An isoleucine with a methionine one helical turn away formed the hydrophobic centre of a site otherwise rich in charged side chains. The site belonged to the target, the phosphate-specific transport system accessory protein PhoU from Lachnospiraceae, and a 65-residue minibinder lay across it with two helices. All structures and binding effects described here were computed, and none was tested experimentally.

Target sequence: MRQMHHRKVLLQMRDKYNEELKELNAALVEMGKMCKEAISKDVDALADTKSDDIDQIRILYEKIIKQREEIENLCYSLVLRQQPVASDLRNISSATRVIVDMERIGVNALDIAEIIPYVADSPLKTQVPILMMADAASYMVSKSVEAFVDKDIELADSVIAYDDTVDDLFDEVKSSIIESIRDGKKKDGSAAIDIVMIAKYFERMGDHAENIAKLVHYSLNE

Starting binder: DDDDDDEELVEEIEERILEYIDIFIRRFDDDDRDDDDGDETLEEELDLIIEIFRQILRAIMEQDE

Structure prediction before any mutation:
């Protein structure tokens, strides 16, 4: 009777841990979706700038901050109440770093949104691969979070390698902007600066997604 | 009078550049990652961005003859 009671308590503790771990993973995926939505709103604003676009992205960033807080609370609960083993501690510790990178992606999306009004009427923004950079950043966010949740090393390595594509796109933006100015479009010089910064923030998002992918290796290694 | 127009344009661009550098430094200071051996430092990122901006300014100035 006492042995059956102790086993029941241990099974209930393990079930609660597994439920909280599933909650953590679902919350990480949801936070990644919020980051992708923020990137999508930047793309929409680049295509057709509207007065409420920045407010919508700011509201979404506030949701990203709240989601980070929820994930921190789940990580705290898992450590304090569940007596995790060493591999679980690495996973939970890695998750606390993943959400930092995701929040940085969110604030970069807001930084882009604040630049967009300055280039709303510039034809220069359609002459460089800015939208391809946004798609690349969105892809890397999605796949880095998927790799972390699933502990998929092969997917993580593919995300790390995909950063070369983002770097190449940034170089293309840089080269195209400079060439356009030399072709007599010097009145677009202010927009050129703005577009370079938008591209740089998309490249920074790729860097943060790459960091998330690298944390898959860390979470599995000692 | 092309010189006067270009000088005003360059001053406007320089002000925008300073604003972007200030924001960029603040965002970078919020990121306290110390375990990434391949990651660029703030100094390296700033050098890259400043060089791009210098190339844009030079391209503008070259059209003044």
């Amino acid at each position: 009777m006492r042995q059956m009671h102790h086993r029941k308590v241990l099974l209930q503790m393990r079930d609660k841990y597994n439920e909280e771990l599933k909650e953590l993973n679902a919350a990480l995926v949801e936070m990644g979706k919020m980051c992708k939505e923020a990137i999508s709103k930047d793309v929409d604003a680049l295509a057709d700038t509207k007065s409420d676009d920045i407010d919508q992205i700011r509201i979404l960033y506030e949701k990203i901050i709240k989601q980070r807080e929820e994930i921190e609370n789940l990580c705290y609960s898992l450590v304090l109440r569940q007596q995790p083993v060493a591999s679980d501690l690495r996973n939970i510790s890695s998750a606390t770093r993943v959400i930092v990178d995701m929040e940085r992606i969110g604030v970069n999306a807001l930084d882009i949104a604040e630049i967009i009004p300055y280039v709303a009427d510039s034809p220069l923004k359609t002459q460089v691969p800015i939208l391809m950079m946004a798609d690349a950043a969105s892809y890397m966010v999605s796949k880095s979070v998927e790799a972390f949740v699933d502990k998929d090393i092969e997917l993580a390595d593919s995300v790390i390698a995909y950063d070369d594509t983002v770097d190449d796109l940034f170089d293309e933006v840089k080269s195209s902007i400079i060439e356009s100015i030399r072709d007599g479009k010097k009145k677009d010089g202010s927009a050129a600066i703005d577009i370079v910064m938008i591209a740089k923030y998309f490249e920074r998002m790729g860097d943060h997604a790459e960091n998330i992918a690298k944390l898959v290796h860390y979470s599995l290694n000692e | 009078d092309d010189d006067d127009d270009d000088e005003e344009l360059v001053e406007e661009i320089e002000e925008r550049i300073l604003e972007y550098i200030d924001i960029f430094i603040r965002r970078f200071d919020d990121d306290d990652r110390d375990d990434d051996d391949g990651d660029e430092t703030l100094e390296e990122e700033l050098d890259l961005i400043i060089e791009i901006f210098r190339q844009i300014l030079r391209a503008i100035m070259e059209q003044d003859e």

Below, residues numbered up to 65 belong to the binder, and those with higher numbers belong to the target. Each variant was built on the best design so far, called the working design, and compared with it.

## Variant 1: the loop and position 63

D31L and R33D changed the binder's loop, where D31 grazed target R104 and R33 paired with D101. Q63R replaced a second-helix glutamine that hydrogen-bonded to the I181 backbone and lay against K186.

Predicted binding was essentially unchanged, so the starting design stayed. L31 gained packing and a backbone hydrogen bond with R104, perhaps offsetting the contacts weakened at 33 and 63.

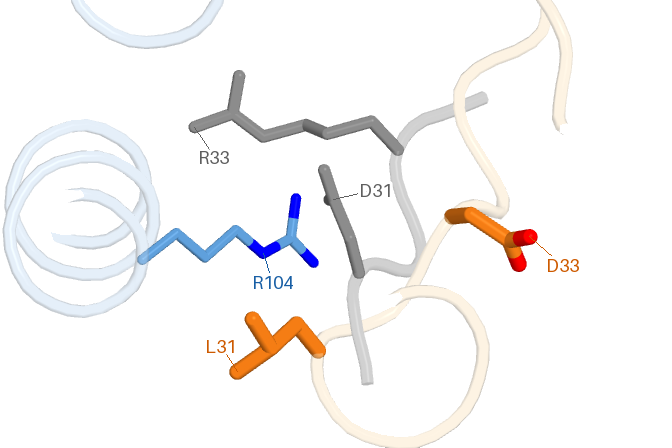
R33D and D31L near target R104, with the old binder overlaid on the new pose, old side chains gray, new ones orange and target residues blue. Only one of the repeated predictions is pictured each time, with dashes for its possible hydrogen bonds; the discussion ignores those that don't recur across predictions.

## Variant 2: beside K186

I60E and D64Y altered the end of the second helix, where I60 packed against target K186 and D64 formed a salt bridge with it.

Predicted binding was sharply reduced. E60 took over the salt bridge, but Y64 found no stable partner and the binder shifted, separating I13 from I193. Disturbed central packing may have outweighed the new charge pair.

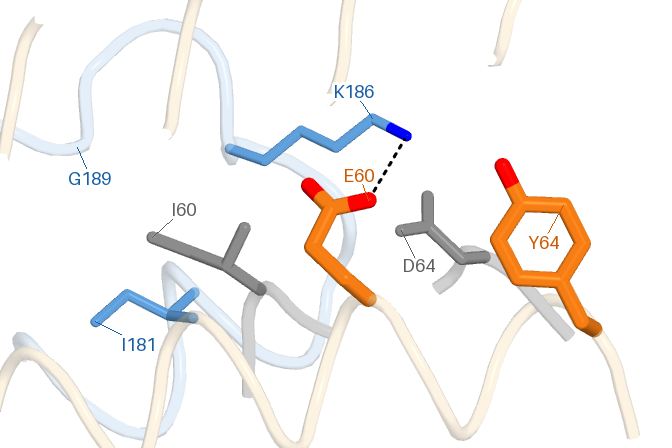
I60E and D64Y with target I181, K186 and G189.

## Variant 3: both ends of the second helix

T41E replaced a threonine with no lasting target contact, while Q63R again replaced the glutamine beside I181 and K186.

Predicted binding improved, and this became the working design. In a shifted pose, E41 formed a salt bridge and backbone hydrogen bond with target R204, and E44 paired with K200. R63 kept the I181 hydrogen bond and lay against R182 and G184. Matching acids to the target's basic patch plausibly helped, although neither substitution was tested alone.

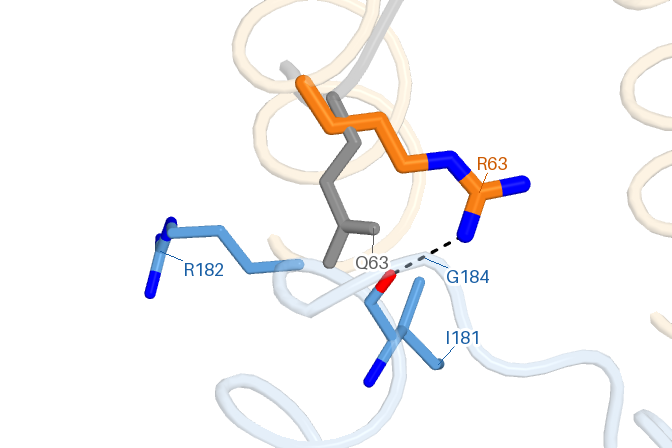
Q63R with target I181, R182 and G184, the old binder overlaid on the new pose.

## Variant 4: positions 17, 44 and 48

I17L, E44M and L48F were combined. I17 had touched target I193, E44 had paired with K200 and R204, and L48 had rested on F170, V196 and K200.

This combination reduced predicted binding. F48 packed against F170, M197 and K200, but neither L17 nor M44 held a contact. The missing salt bridges and lost I193 packing were both plausible causes.

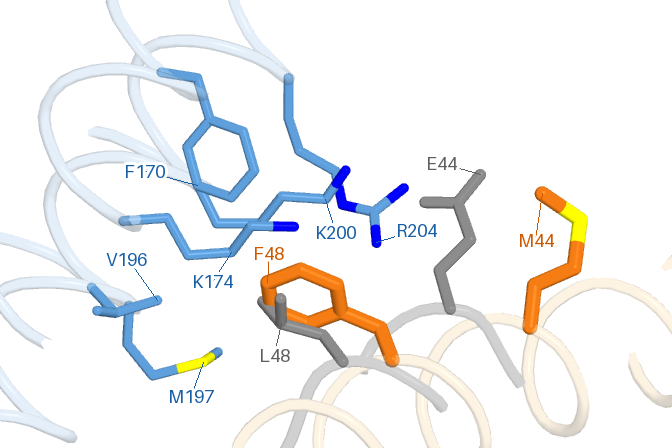
L48F and E44M with target F170, K174, V196, M197, K200 and R204.

## Variant 5: along the second helix

E44W replaced the same acid, I52L changed a residue touching target K174 and V196, and A59Y enlarged an alanine lying against R182.

A large reduction in predicted binding followed. All three new residues made contact: W44 with K200, Y201 and R204, L52 with I178, I193 and V196, and Y59 with I178 and R182. Such packing apparently could not replace the salt bridges at 44, though bulk at 59 may also have mattered.

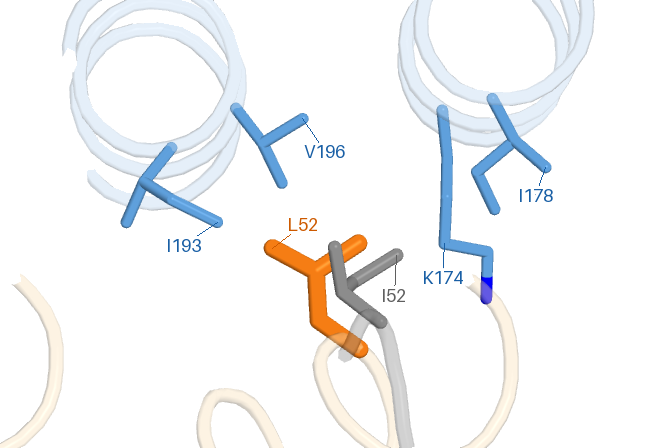
I52L with target K174, I178, I193 and V196.

## Variant 6: positions 12 and 63

E12R reversed a charge that only brushed target G189 and S190. R63P replaced the arginine contacting I181, R182 and G184.

Predicted binding held steady, and the working design was kept. The pose shifted, R12 had no lasting partner, and P63 merely grazed K186. The arginine's contacts near the chain's end therefore seemed dispensable.

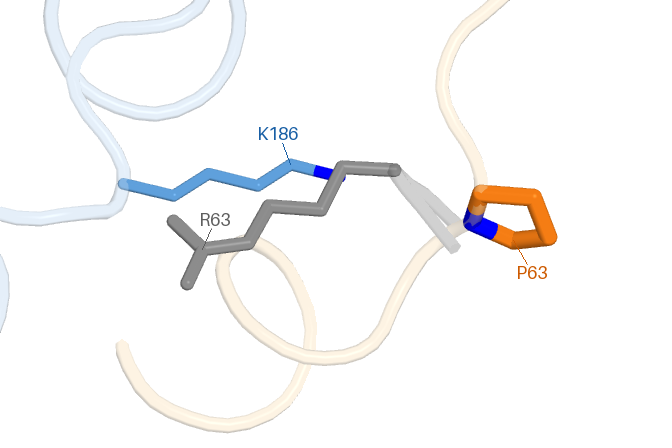
R63P near target K186, the old binder overlaid on the new pose.

## Variant 7: positions 20, 45 and 49

Y20G removed a ring that packed against target I115, I193 and M197 and hydrogen-bonded to D194. E45S shortened an acid contacting Y201 and R204, and I49L changed another neighbour of I193.

Predicted binding was greatly reduced. S45 hydrogen-bonded to R204 and L49 touched M197, but G20 contacted nothing. Losing the tyrosine was the likeliest cause, since glycine leaves a gap and also destabilizes helices.

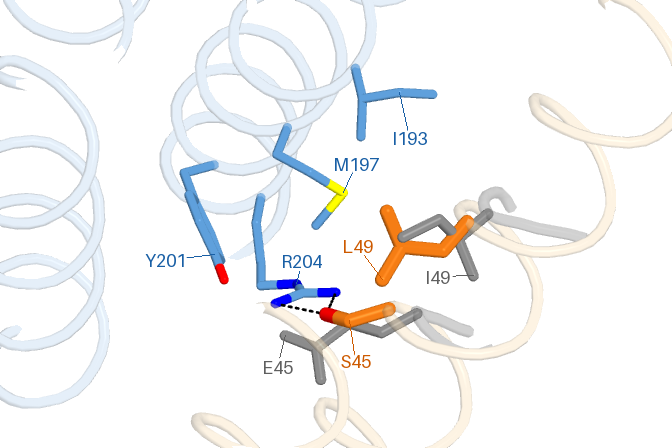
E45S and I49L with target I193, M197, Y201 and R204.

## Variant 8: positions 12, 33 and 59

E12K and R33E reversed charges that lightly touched the target, at G189 and S190 and at V107, respectively. A59N replaced the alanine against R182.

Here predicted binding was strongly reduced. K12 packed against S190, E33 lost contact, and N59 hydrogen-bonded to R182 and the I178 backbone, while I60 left I181. These contacts offered no clear explanation, though both larger residues tried at 59 had now accompanied large losses.

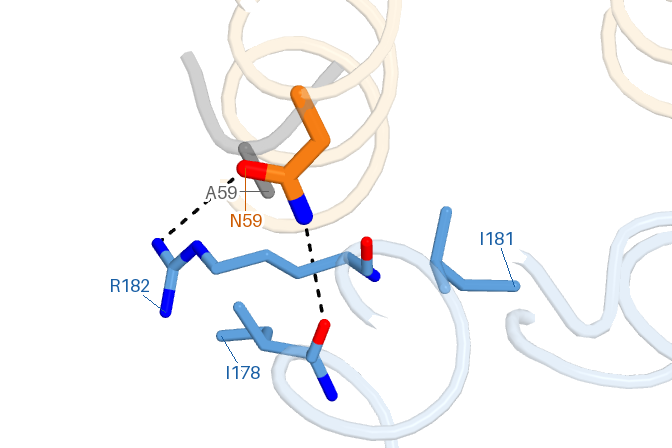
A59N with target I178, I181 and R182.

## Variant 9: facing Y201

F24Y added a hydroxyl to the ring on target M197. E45L replaced the acid that hydrogen-bonded to Y201 and paired with R204.

Predicted binding was unchanged overall, and neither substitution was retained. Y24 added a hydrogen bond to Y201, and L45 packed against M197 and Y201. These gains may have balanced the polar contacts given up.

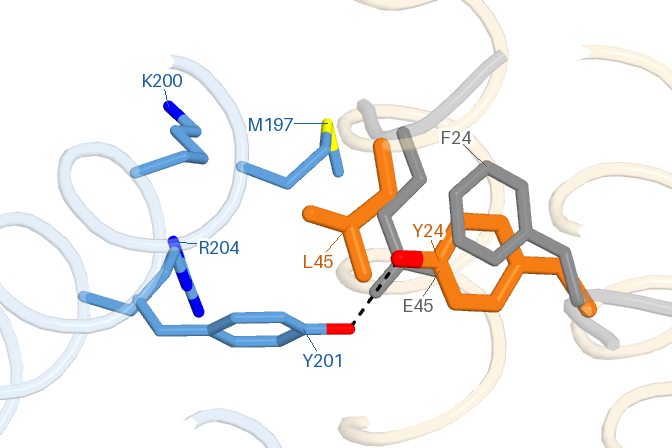
E45L and F24Y with target M197, K200, Y201 and R204.

## Variant 10: positions 20, 27 and 63

Y20E replaced the tyrosine bonded to target D194, R27I an arginine bonded to D111 and Y201, and R63F the arginine beside I181 and R182.

The result was a steep reduction in predicted binding, with a shifted pose. I27 and F63 kept packing but lost their polar bonds. E20 still touched I115 and M197, yet left I193 and placed a negative charge beside D194. Repulsion and the missing ring probably both contributed.

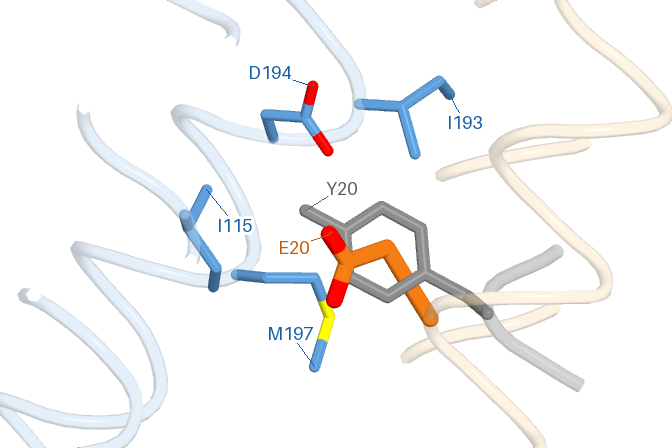
Y20E with target I115, I193, D194 and M197.

## Variant 11: positions 12, 45 and 48

E12Q neutralized the acid near target G189 and S190. E45L again replaced the partner of Y201 and R204, and L48F the leucine on F170, V196 and K200.

Predicted binding was improved, and all three substitutions entered the working design. Q12 hydrogen-bonded to the G189 backbone, L45 packed against K200 and Y201, and F48 extended its reach to K174 and M197. Fuller hydrophobic packing, with E44 still paired to K200, was a reasonable explanation. However, E45L and L48F had each appeared earlier without a gain, so the credit belonged to the combination.

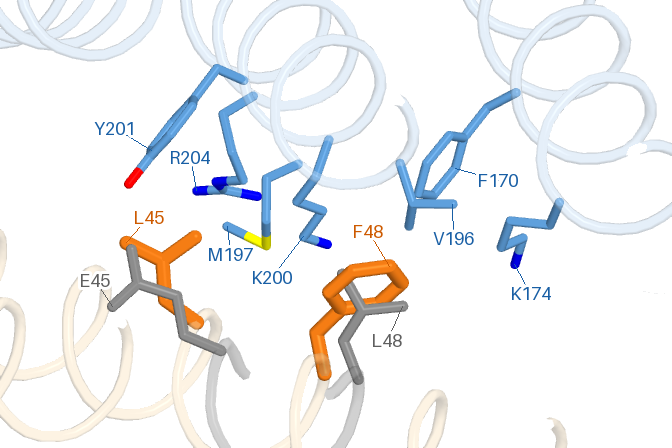
L48F and E45L with target F170, K174, V196, M197, K200, Y201 and R204.

## Variant 12: positions 38, 55 and 56

G38Y added a ring where glycine skimmed target R104. Q55E and I56A changed residues resting on I178 and I181, respectively.

Predicted binding stayed level, and the working design stood. Y38 packed against R104, while E55 and A56 kept their predecessors' partners. Position 56 apparently did not need a large side chain in this setting.

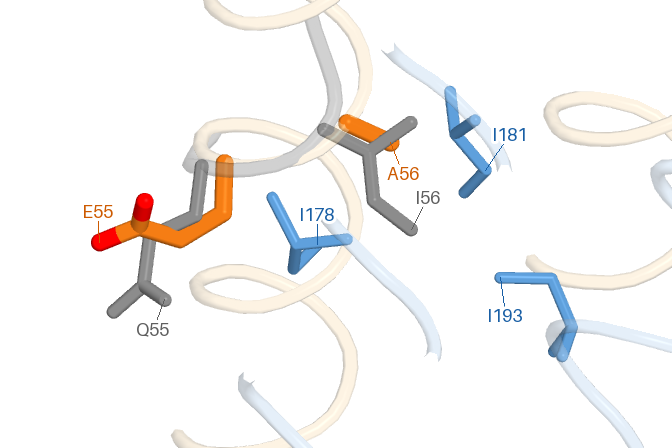
I56A and Q55E with target I178, I181 and I193.

## Variant 13: positions 17, 38 and 55

G38Y and Q55E, beside target R104 and I178, were repeated with I17V, which shortened a residue touching I193.

Again predicted binding was unchanged, and nothing was carried forward. Y38 and E55 behaved as before. V17, unlike the earlier leucine, stayed on I193, perhaps because valine shares isoleucine's branching near the backbone.

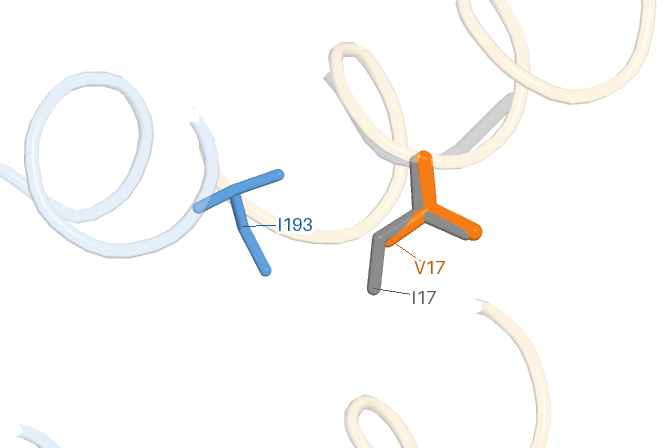
I17V with target I193.

## Variant 14: positions 38 and 44

G38Y, near target R104, was paired with E44D. E44 had formed a salt bridge with K200 and packed against R204, close to the like-charged E203.

No appreciable change in predicted binding resulted, so the working design remained. Y38 again lay on R104, and D44 paired with both K200 and R204 while still near E203. Charge seemed more important than length at 44.

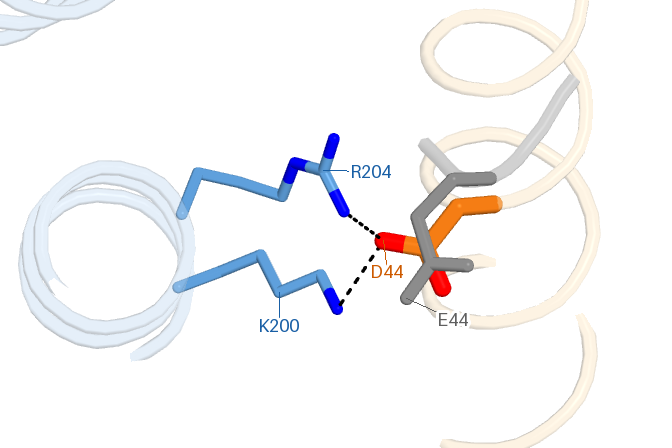
E44D with target K200 and R204.

## Variant 15: positions 5 and 44

E44D, at the partner of target K200, was combined with D5E, which lengthened an acid that just reached K187.

The pair left predicted binding unchanged and was not adopted. D44 repeated its salt bridges, and E5 formed one with K186. An exposed charge pair at the edge probably offered little, because water competes for both partners.

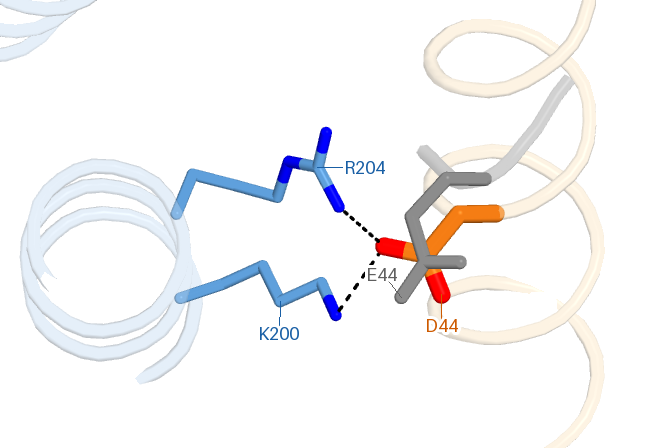
E44D beside target K200 and R204.

## Variant 16: positions 48 and 56

F48M replaced the ring spanning target F170, K174, V196, M197 and K200. I56W enlarged the residue on I181.

Predicted binding remained about the same, as the working design was not displaced. M48 lost K174 and M197, whereas W56 spread over I177, I178, I181, A192, I193 and V196. Binder residues I52, Q55 and A59 each lost a contact, suggesting that packing was merely redistributed.

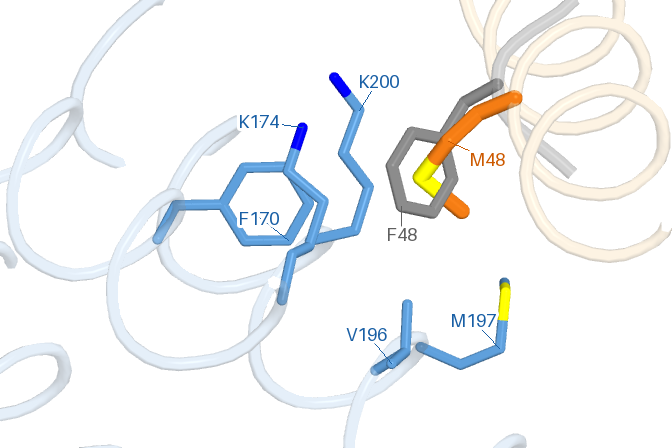
F48M with target F170, K174, V196, M197 and K200.

## Variant 17: positions 33, 38 and 41

R33N replaced an arginine paired with target E103 but close to R68. G38S changed the glycine near R104, and E41L the acid bonded to R204 and H208.

With predicted binding unchanged, these substitutions were set aside. N33 and S38 had no stable partners, but L41 packed against R104 and R204, and binder D37 paired with R104. Those contacts may have compensated for the lost salt bridges.

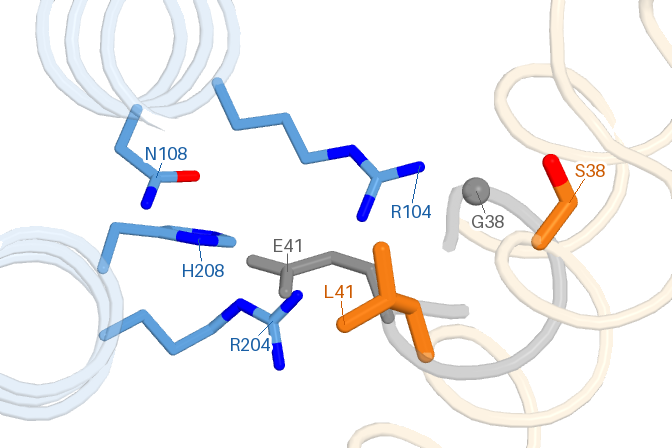
E41L and G38S with target R104, N108, R204 and H208.

## Variant 18: positions 37 and 63

D37Y replaced an aspartate lying on target V100, and R63T shortened the arginine contacting I181 and R182.

Predicted binding was effectively unchanged, leaving the working design in place. Y37 packed against R97, V100, R104 and H208 and hydrogen-bonded to D101 and H208, while T63 bonded to the R182 backbone. The contacts did not explain why this broader footprint brought no gain.

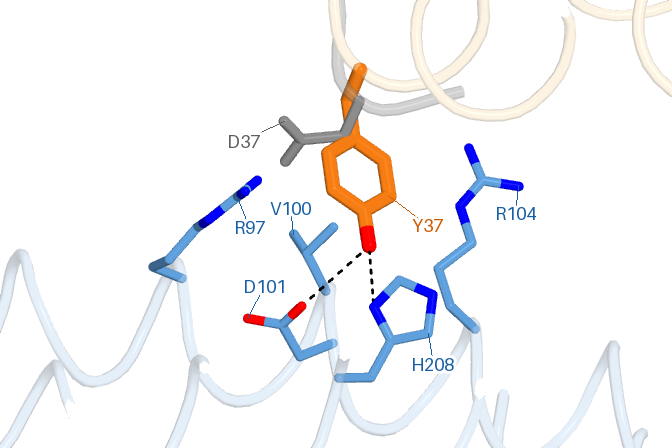
D37Y with target R97, V100, D101, R104 and H208.

## The resulting design

The best design overall was variant 11, carrying E12Q, T41E, E45L, L48F and Q63R. Its interface was modelled with confidence, and its predicted binding was improved over the start.

Final binder: DDDDDDEELVEQIEERILEYIDIFIRRFDDDDRDDDDGDEELEELLDFIIEIFRQILRAIMERDE

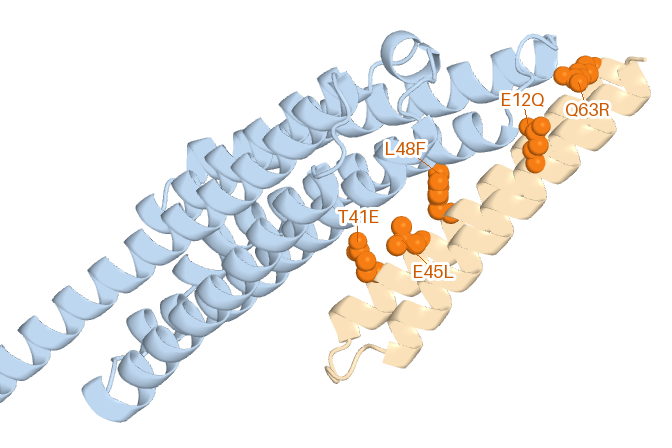
The final complex, with the target pale blue, the binder pale orange and side chains that differ from the start as orange spheres.

The predictions favored a hydrophobic centre over target I193, V196 and M197, supplied by binder I13, isoleucine or valine at 17, an aromatic residue at 24, and nonpolar residues at 48, 49 and 52. Tyrosine suited position 20, combining packing with a hydrogen bond to D194, while the neighbouring R16 and R27 paired with D194 and D111. Facing K200 and R204, the predictions favored an acid of either length at 44, with glutamate at 41 and the L45 and F48 pair in the best combination. Positions 38, 56 and 63 tolerated varied side chains, and extra contacts at the edge brought little.

The changes to avoid, all inferred from variants with several substitutions, were replacing Y20 with glycine or an acid, removing the charge at 44, enlarging A59, and exchanging I60 and D64 for glutamate and tyrosine.